Engineer: The target is a PA2169 family four-helix-bundle protein from Chryseosolibacter.

Target sequence: MKPDNELIGILNDLIRINHDRTEGYQKAVEELKPTDIDLRTMFTNAASASVQYANDLAAEVRNLGGDPSSDSTQSGKIYRVWMDIRSGVSARDRKSILSLCEFGEDAALRVYRLSLEDEVPMPRDVRELIEEQKHSIQAMHDTVKRHRDMQETVKP

Starting binder: SEAERIRRMARILFDVYKEAEKKDPDEAIEVVKSIIIAALESGDFDFDEMDEVMRELIDLIFRQ

Modelled complex:
Amino acid sequence: MKPDNELIGILNDLIRINHDRTEGYQKAVEELKPTDIDLRTMFTNAASASVQYANDLAAEVRNLGGDPSSDSTQSGKIYRVWMDIRSGVSARDRKSILSLCEFGEDAALRVYRLSLEDEVPMPRDVRELIEEQKHSIQAMHDTVKRHRDMQETVKP
Amino acid sequence: SEAERIRRMARILFDVYKEAEKKDPDEAIEVVKSIIIAALESGDFDFDEMDEVMRELIDLIFRQ
């Protein structure tokens, strides 16, 4: 078994996570009111960023001689099941939507962290790509969390 | 402890997932969904506790 097959597997898992992020943020936009321009713009940009992250990862898979995934992860499917269960009992206001997005970002960050902690040998440029994407997702996570925490009904 | 209860539930869901996955990966997801719903309906776990369970479960499934 070639070490590249294990690395290709890791990269494909990250591609699938970014497909999950794209779908999750697009779903979140559909749940927002048309007048929530700030969040609709922010979430649309996050979905677009994940498309780019998946494309960059796909380029590395092809460089290693692998086939980039067009699917989603089993862990991402379980995340979306949980998201659906939570949304079925939660109010569909701005704070609730932001909370679901924060949960999704945490899940994605955990997958990135586990990928970087893997023992599989990884070229430096590949590791740096994953680290840069993780940093950007962390920034979005923190922005989503900040927006959620600013949702108060008692201030003028 | 609460942390041990969360990890135990995540392990139970993971073991159930792995057993069901041997036969049908899509059915495995449905089995896990059913158990999550049952645990919430029984009151054994609230939504905050289940959030932590799910974070652990996702980690376990990804690392398999």

Analyst: All structures and effects on binding here are a model's predictions, not measurements.

Engineer: The first mutant changes the binder's Glu21 to Arg, Phe47 to Pro, Asp51 to Glu and Met54 to Val. Glu21 has no steady contact. The others, on helix 3, touch target Trp82; Phe47 also meets Arg86 and Val89, and Asp51 pairs with Arg86.

Analyst: The modelled interface improves greatly, making this the parent sequence. Glu51 hydrogen-bonds to target Trp82, reaches Leu100 and pairs with Arg92, while binder Asp48 takes over Arg86. Pro47 leaves Trp82, and Val54 stays against it. Glutamate's reach may help, but the four substitutions share the credit.

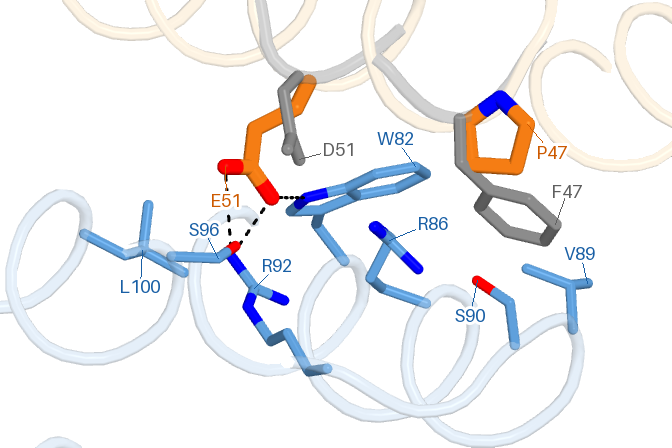
Asp51 to Glu and Phe47 to Pro near target Trp82, Arg86 and Arg92, superposed with old side chains gray, new ones orange and target residues blue. The close-ups each come from a single predicted structure, whose polar contacts are dashed; a bond that most other predictions lack is treated as absent in the text.

Engineer: What about Ile36 to Tyr and Phe62 to Tyr? Ile36 rests on target Trp82 and Ile85, Phe62 on Arg110 and Val111.

Analyst: The pair is computed to be strongly unfavorable, with no reliable binding arrangement. Either tyrosine might crowd its site.

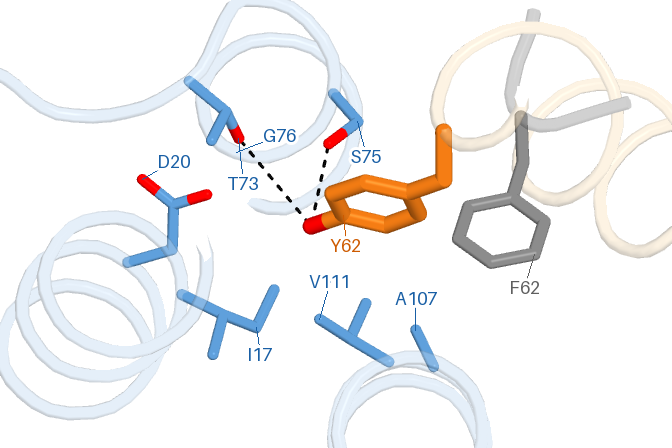
Phe62 to Tyr near target Ala107 and Val111.

Engineer: And Arg63 to Asp? Arg63 sits near the like-charged target Arg110.

Analyst: The modelled interface deteriorates. Asp63 only grazes Arg110, so no salt bridge replaces the repulsion. The contacts don't explain the loss.

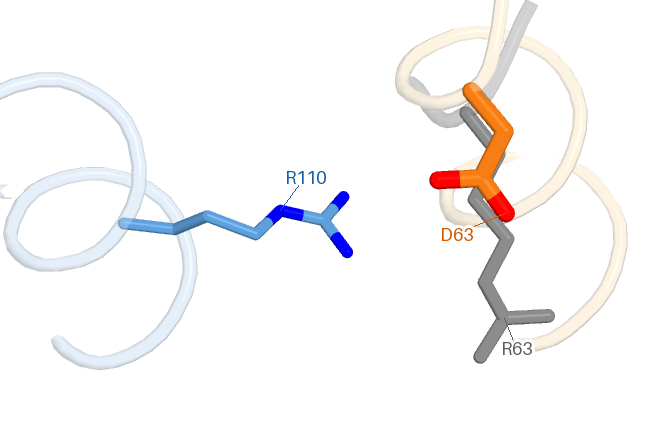
Arg63 to Asp beside target Arg110.

Engineer: Take Lys33 to Arg, Arg55 to Lys, Phe62 to Lys and Arg63 to Val. Lys33 touches target Val81, Arg55 hydrogen-bonds to Ser99 and lies on Phe103, and positions 62 and 63 adjoin Arg110.

Analyst: It deteriorates sharply, leaving the binder's placement uncertain. Lys62 would bring positive charge toward Arg110, though no substitution can be singled out.

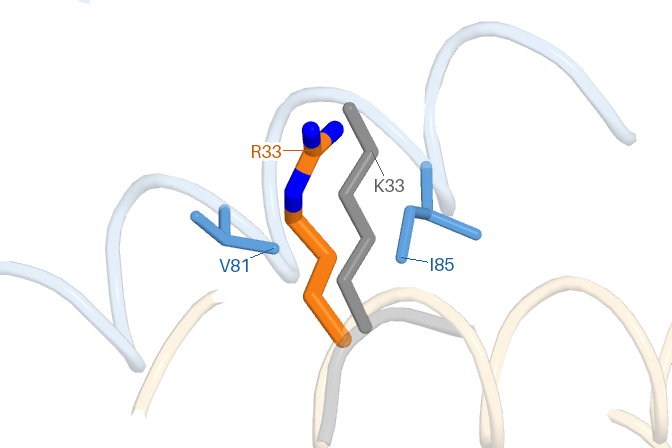
Lys33 to Arg, overlaid on the parent complex near target Val81 and Ile85.

Engineer: Suppose Arg55 to Lys comes with Asp15 to Asn, where Asp15 has no stable target contact?

Analyst: That is computed to be favorable, and both are carried forward. Lys55 gives up the bonds to target Ser99 but keeps Phe103, which binder Asp59 now touches too. Asn15 stays off the interface. Those hydrogen bonds seem dispensable, though either substitution could account for the gain.

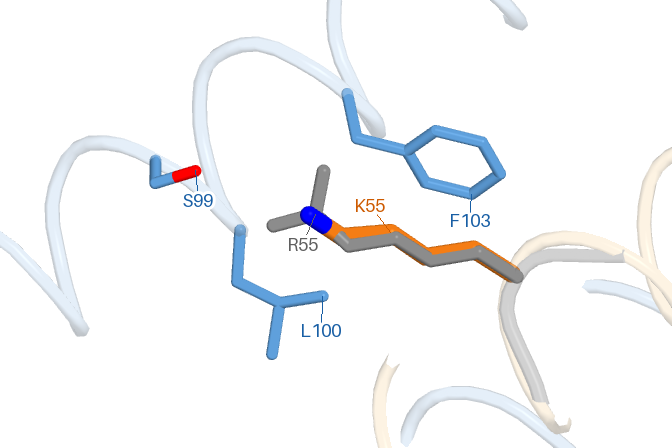
Arg55 to Lys near target Ser99 and Phe103.

Engineer: How about Ile37 to Val, on helix 2 against target Ile85?

Analyst: The prediction is essentially unchanged, and the parent sequence stays. Valine, one carbon smaller, still reaches Ile85.

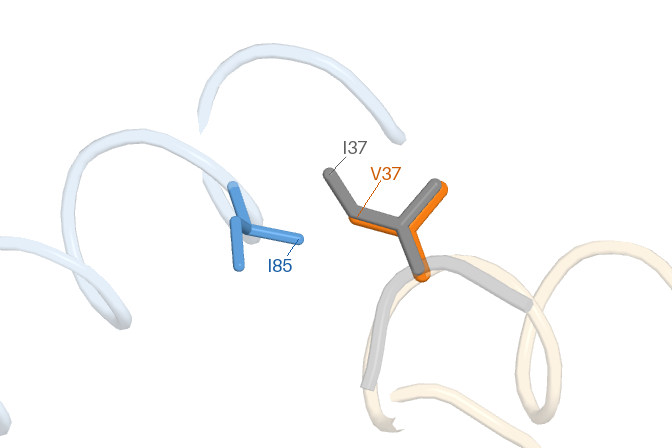
Ile37 to Val beside target Ile85.

Engineer: Consider Asp46 to Thr and Pro47 to Phe. Asp46 is a loop residue without a steady partner; Pro47 meets target Arg86 and Val89.

Analyst: The modelled interface deteriorates badly. Phe47 trades Arg86 for Trp82, and binder Glu51 loses its salt bridge to target Arg92. The ring may disturb this corner, although Thr46 could contribute.

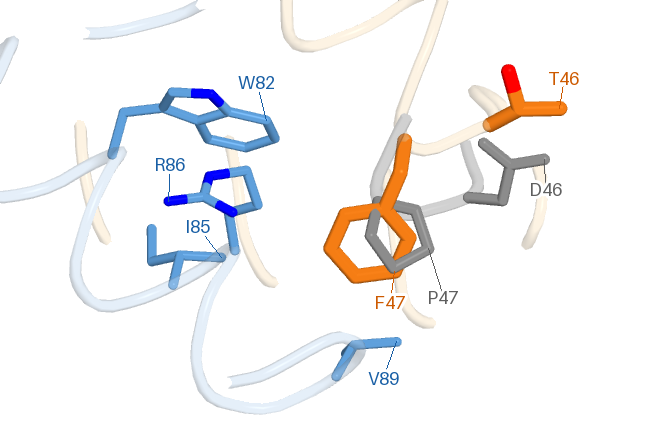
Pro47 to Phe and Asp46 to Thr near target Trp82, Arg86 and Val89.

Engineer: What does Lys55 to Met do? The lysine lies against target Phe103.

Analyst: It is computed to be unfavorable, although Met55 keeps Phe103 and adds Leu100. A charged tip may suit this position better than extra hydrophobic contact.

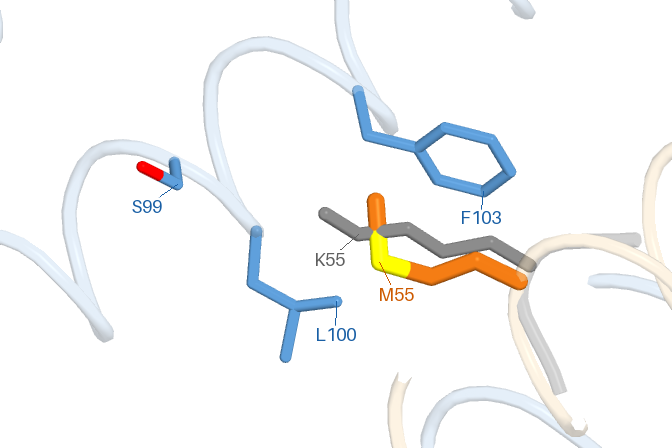
Lys55 to Met near target Leu100 and Phe103.

Engineer: And Tyr17 to Glu with Val54 to Leu? Tyr17, on helix 1, hydrogen-bonds to target Gln74 and covers Ile78; Val54 touches Trp82.

Analyst: Together they are computed to be very unfavorable, and no dependable complex emerges. Losing the ring could uncover Ile78, or leucine could fit poorly against Trp82.

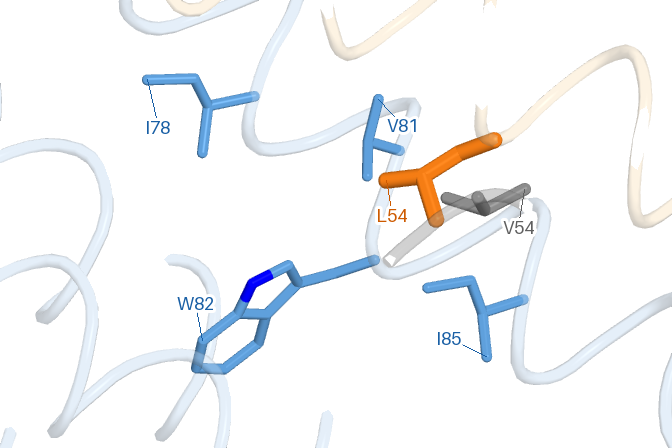
Val54 to Leu near target Ile78 and Trp82.

Engineer: Another mutant combines Ile37 to Leu, Glu51 to Gln, Lys55 to Met and Phe62 to Met. The old residues touch, respectively, target Ile85, the Trp82, Leu100 and Arg92 cluster, Phe103 and Val111.

Analyst: The modelled interface deteriorates markedly. Leu37 keeps Ile85, Met55 shifts to Leu100, and Met62 meets Phe103 and Ala107. Neutral Gln51 gains a hydrogen bond to the Ser96 backbone but loses the Arg92 salt bridge. That loss plausibly adds to the cost Met55 shows alone.

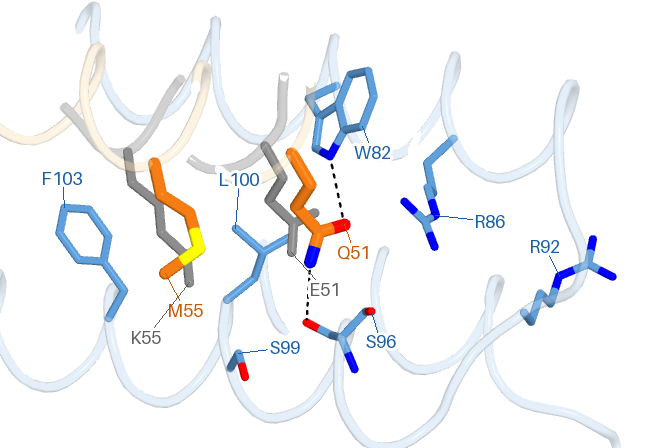
Glu51 to Gln and Lys55 to Met near target Trp82, Arg92 and Leu100.

Engineer: What about Glu51 to Asp alone, at that same target cluster?

Analyst: The substitution is computed to be highly unfavorable. Asp51 retains the Trp82 hydrogen bond and the Arg92 salt bridge but no longer reaches Leu100. Length therefore seems to matter even when the charge is preserved.

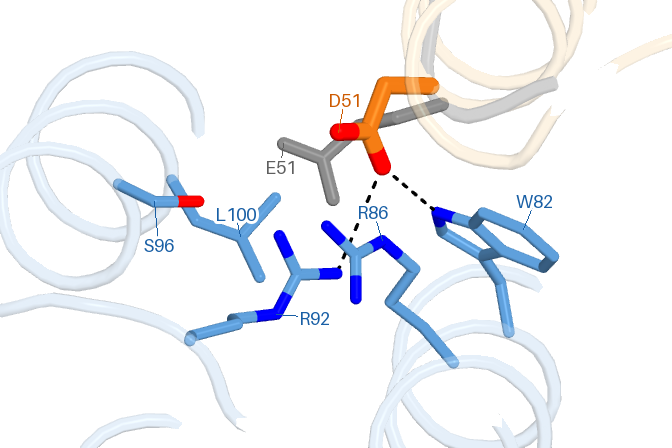
Glu51 to Asp near target Trp82, Arg92 and Leu100.

Engineer: And Ile58 to Phe? Ile58, on helix 3, nestles against target Tyr79 and Phe103.

Analyst: The modelled interface deteriorates severely. Phe58 adds contacts with target Ser75 and Ala107, but binder Tyr17 loses Ile78 and Glu51 loses Arg92. The larger ring probably shifts the binder, disrupting distant contacts.

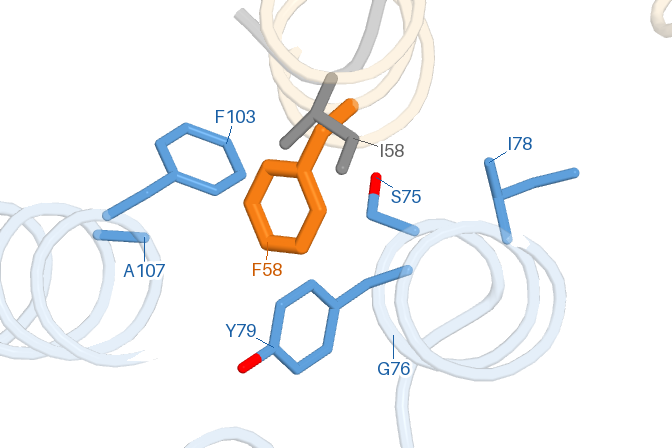
Ile58 to Phe near target Ser75, Tyr79, Phe103 and Ala107.

Engineer: Suppose Pro47 to Phe, by target Arg86 and Val89, is paired with Val16 to Asp? Val16 has no lasting target contact.

Analyst: This is computed to be unfavorable. Asp16 stays clear of the target, Phe47 settles on Trp82 and Val89, and Glu51 again loses Arg92. The repeat casts suspicion on phenylalanine, though neither mutant isolates it.

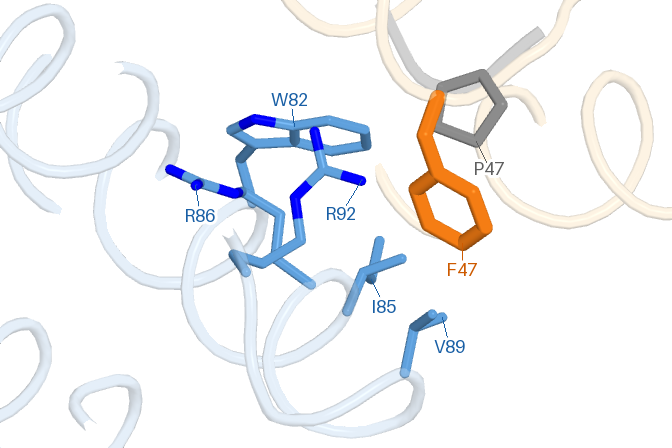
Pro47 to Phe near target Trp82, Val89 and Arg92.

Engineer: How does Phe62 to Met fare alone? The ring rests on target Val111.

Analyst: The modelled interface improves, giving a new parent sequence. Met62 lies against target Ala107 instead, and binder Ile58 gains Ser75. A flexible hydrophobic chain may let this end of helix 3 seat better.

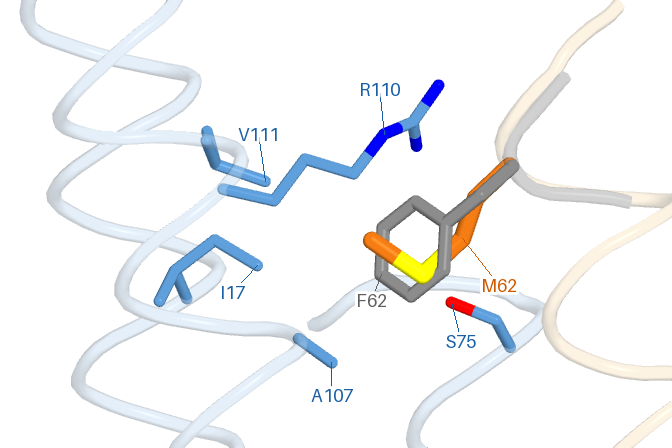
Phe62 to Met near target Ala107 and Val111.

Engineer: What of Glu51 to Leu with Met62 to Tyr? Glu51 engages target Trp82, Leu100 and Arg92, and Met62 touches Ala107.

Analyst: They are computed to be strongly unfavorable, with no trustworthy placement. Leucine can form neither of glutamate's polar bonds, and tyrosine may be too bulky; either could be responsible.

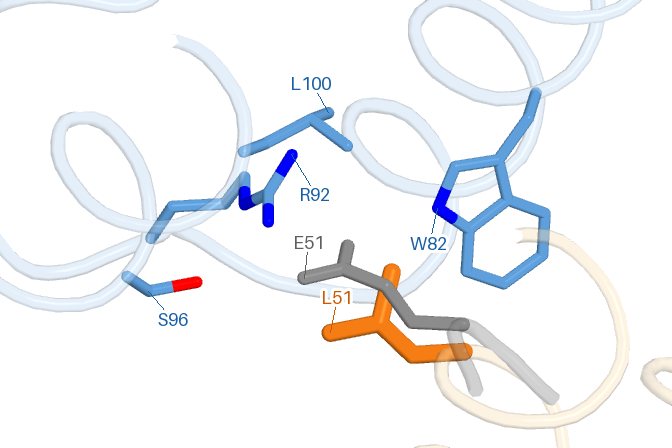
Glu51 to Leu, overlaid on the parent complex near target Trp82 and Arg92.

Engineer: Take Arg21 to Leu, Ile36 to Val, Glu51 to Arg and Ile61 to Leu. Arg21 now touches target Gln74, Ile36 meets Trp82 and Ile85, Glu51 pairs with Arg92, and Ile61 brushes Ser75 and Ile78.

Analyst: The modelled interface deteriorates drastically, and the contacts become unreliable. Arg51 would face the positive Arg92, a plausible cause among several.

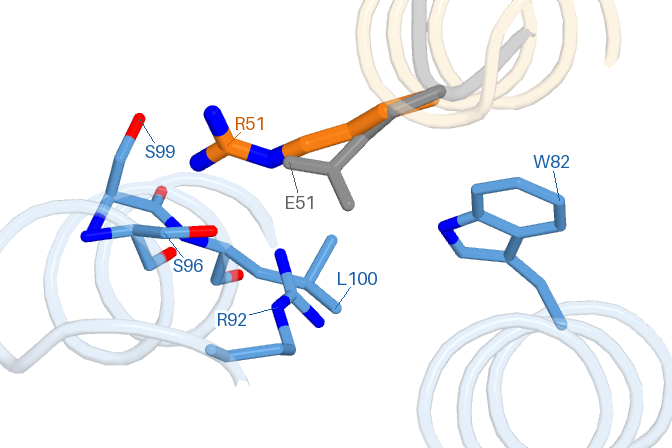
Glu51 to Arg, overlaid on the parent complex near target Trp82 and Arg92.

Engineer: And Tyr17 to His, Pro25 to Leu, Leu40 to Ile and Met62 to Asp? Tyr17 and the Pro25 backbone hydrogen-bond to target Gln74, Leu40 touches Trp82, and Met62 touches Ala107.

Analyst: This set is computed to be very unfavorable, with no well-defined complex. Asp62 would put charge against a nonpolar spot, and the Gln74 bonds may suffer too, but the causes can't be separated.

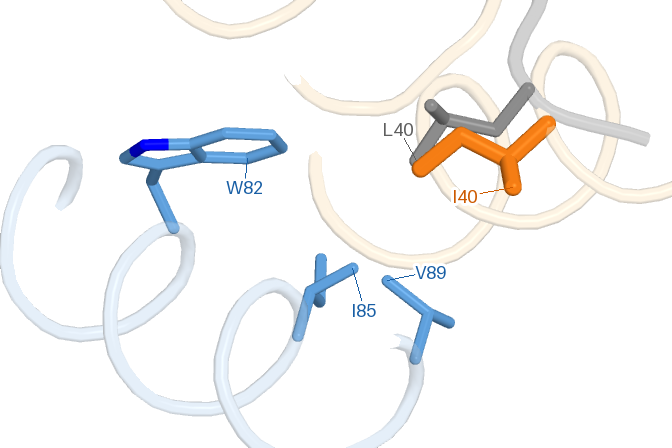
Leu40 to Ile near target Trp82 and Ile85.

Engineer: What does Ile37 to Val do in this parent sequence, where Ile37 still meets target Ile85?

Analyst: Here the modelled interface deteriorates. Val37 keeps Ile85, and binder Asp48 pairs with target Arg86, so the contacts don't explain it. Its earlier neutrality may depend on the surrounding sequence.

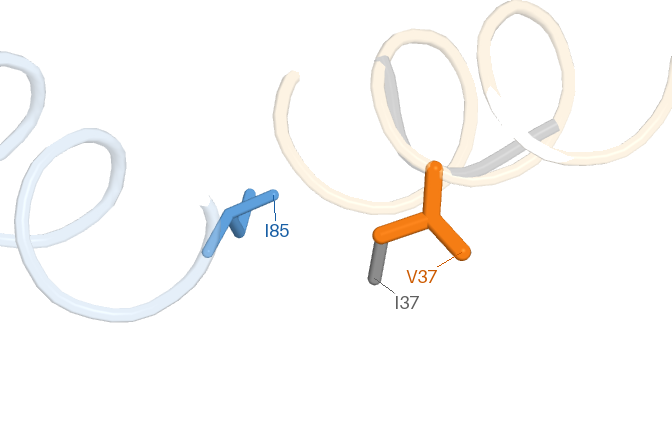
Ile37 to Val next to target Ile85.

Engineer: Which design comes out best overall?

Analyst: The Phe62 to Met mutant, which also carries Asn15, Arg21, Pro47, Glu51, Val54 and Lys55. Its interface is confidently predicted and computed to be far more favorable than the starting one.

Final binder: SEAERIRRMARILFNVYKEARKKDPDEAIEVVKSIIIAALESGDFDPDEMEEVVKELIDLIMRQ

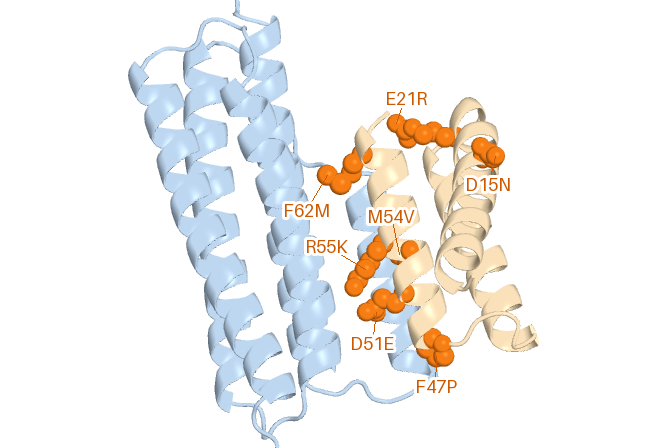
The final complex, with the target pale blue, the binder pale orange and side chains that differ from the start as orange spheres.

Engineer: So what does this target want from a binder?

Analyst: The predictions favor hydrophobic cover for target Ile78, Trp82 and Ile85, supplied by binder Ile29, Ile36, Ile37, Leu40, Met50, Val54 and Leu57, with Tyr17 and the Pro25 backbone bonding to target Gln74. Binder position 51 does best with glutamate, which combines charge for Arg92, a hydrogen bond to Trp82 and reach to Leu100. Further along helix 3, they favor lysine over methionine at 55, isoleucine at 58 against target Tyr79 and Phe103, and methionine at 62 against Ala107.

They argue against shortening Glu51, aromatic bulk at 58 or 62, and aspartate at 63. Less certainly, they disfavor removing the charge at 51, replacing Tyr17 or putting phenylalanine at 47. Extra contacts bring no predicted benefit when they come at the expense of the Glu51 salt bridge.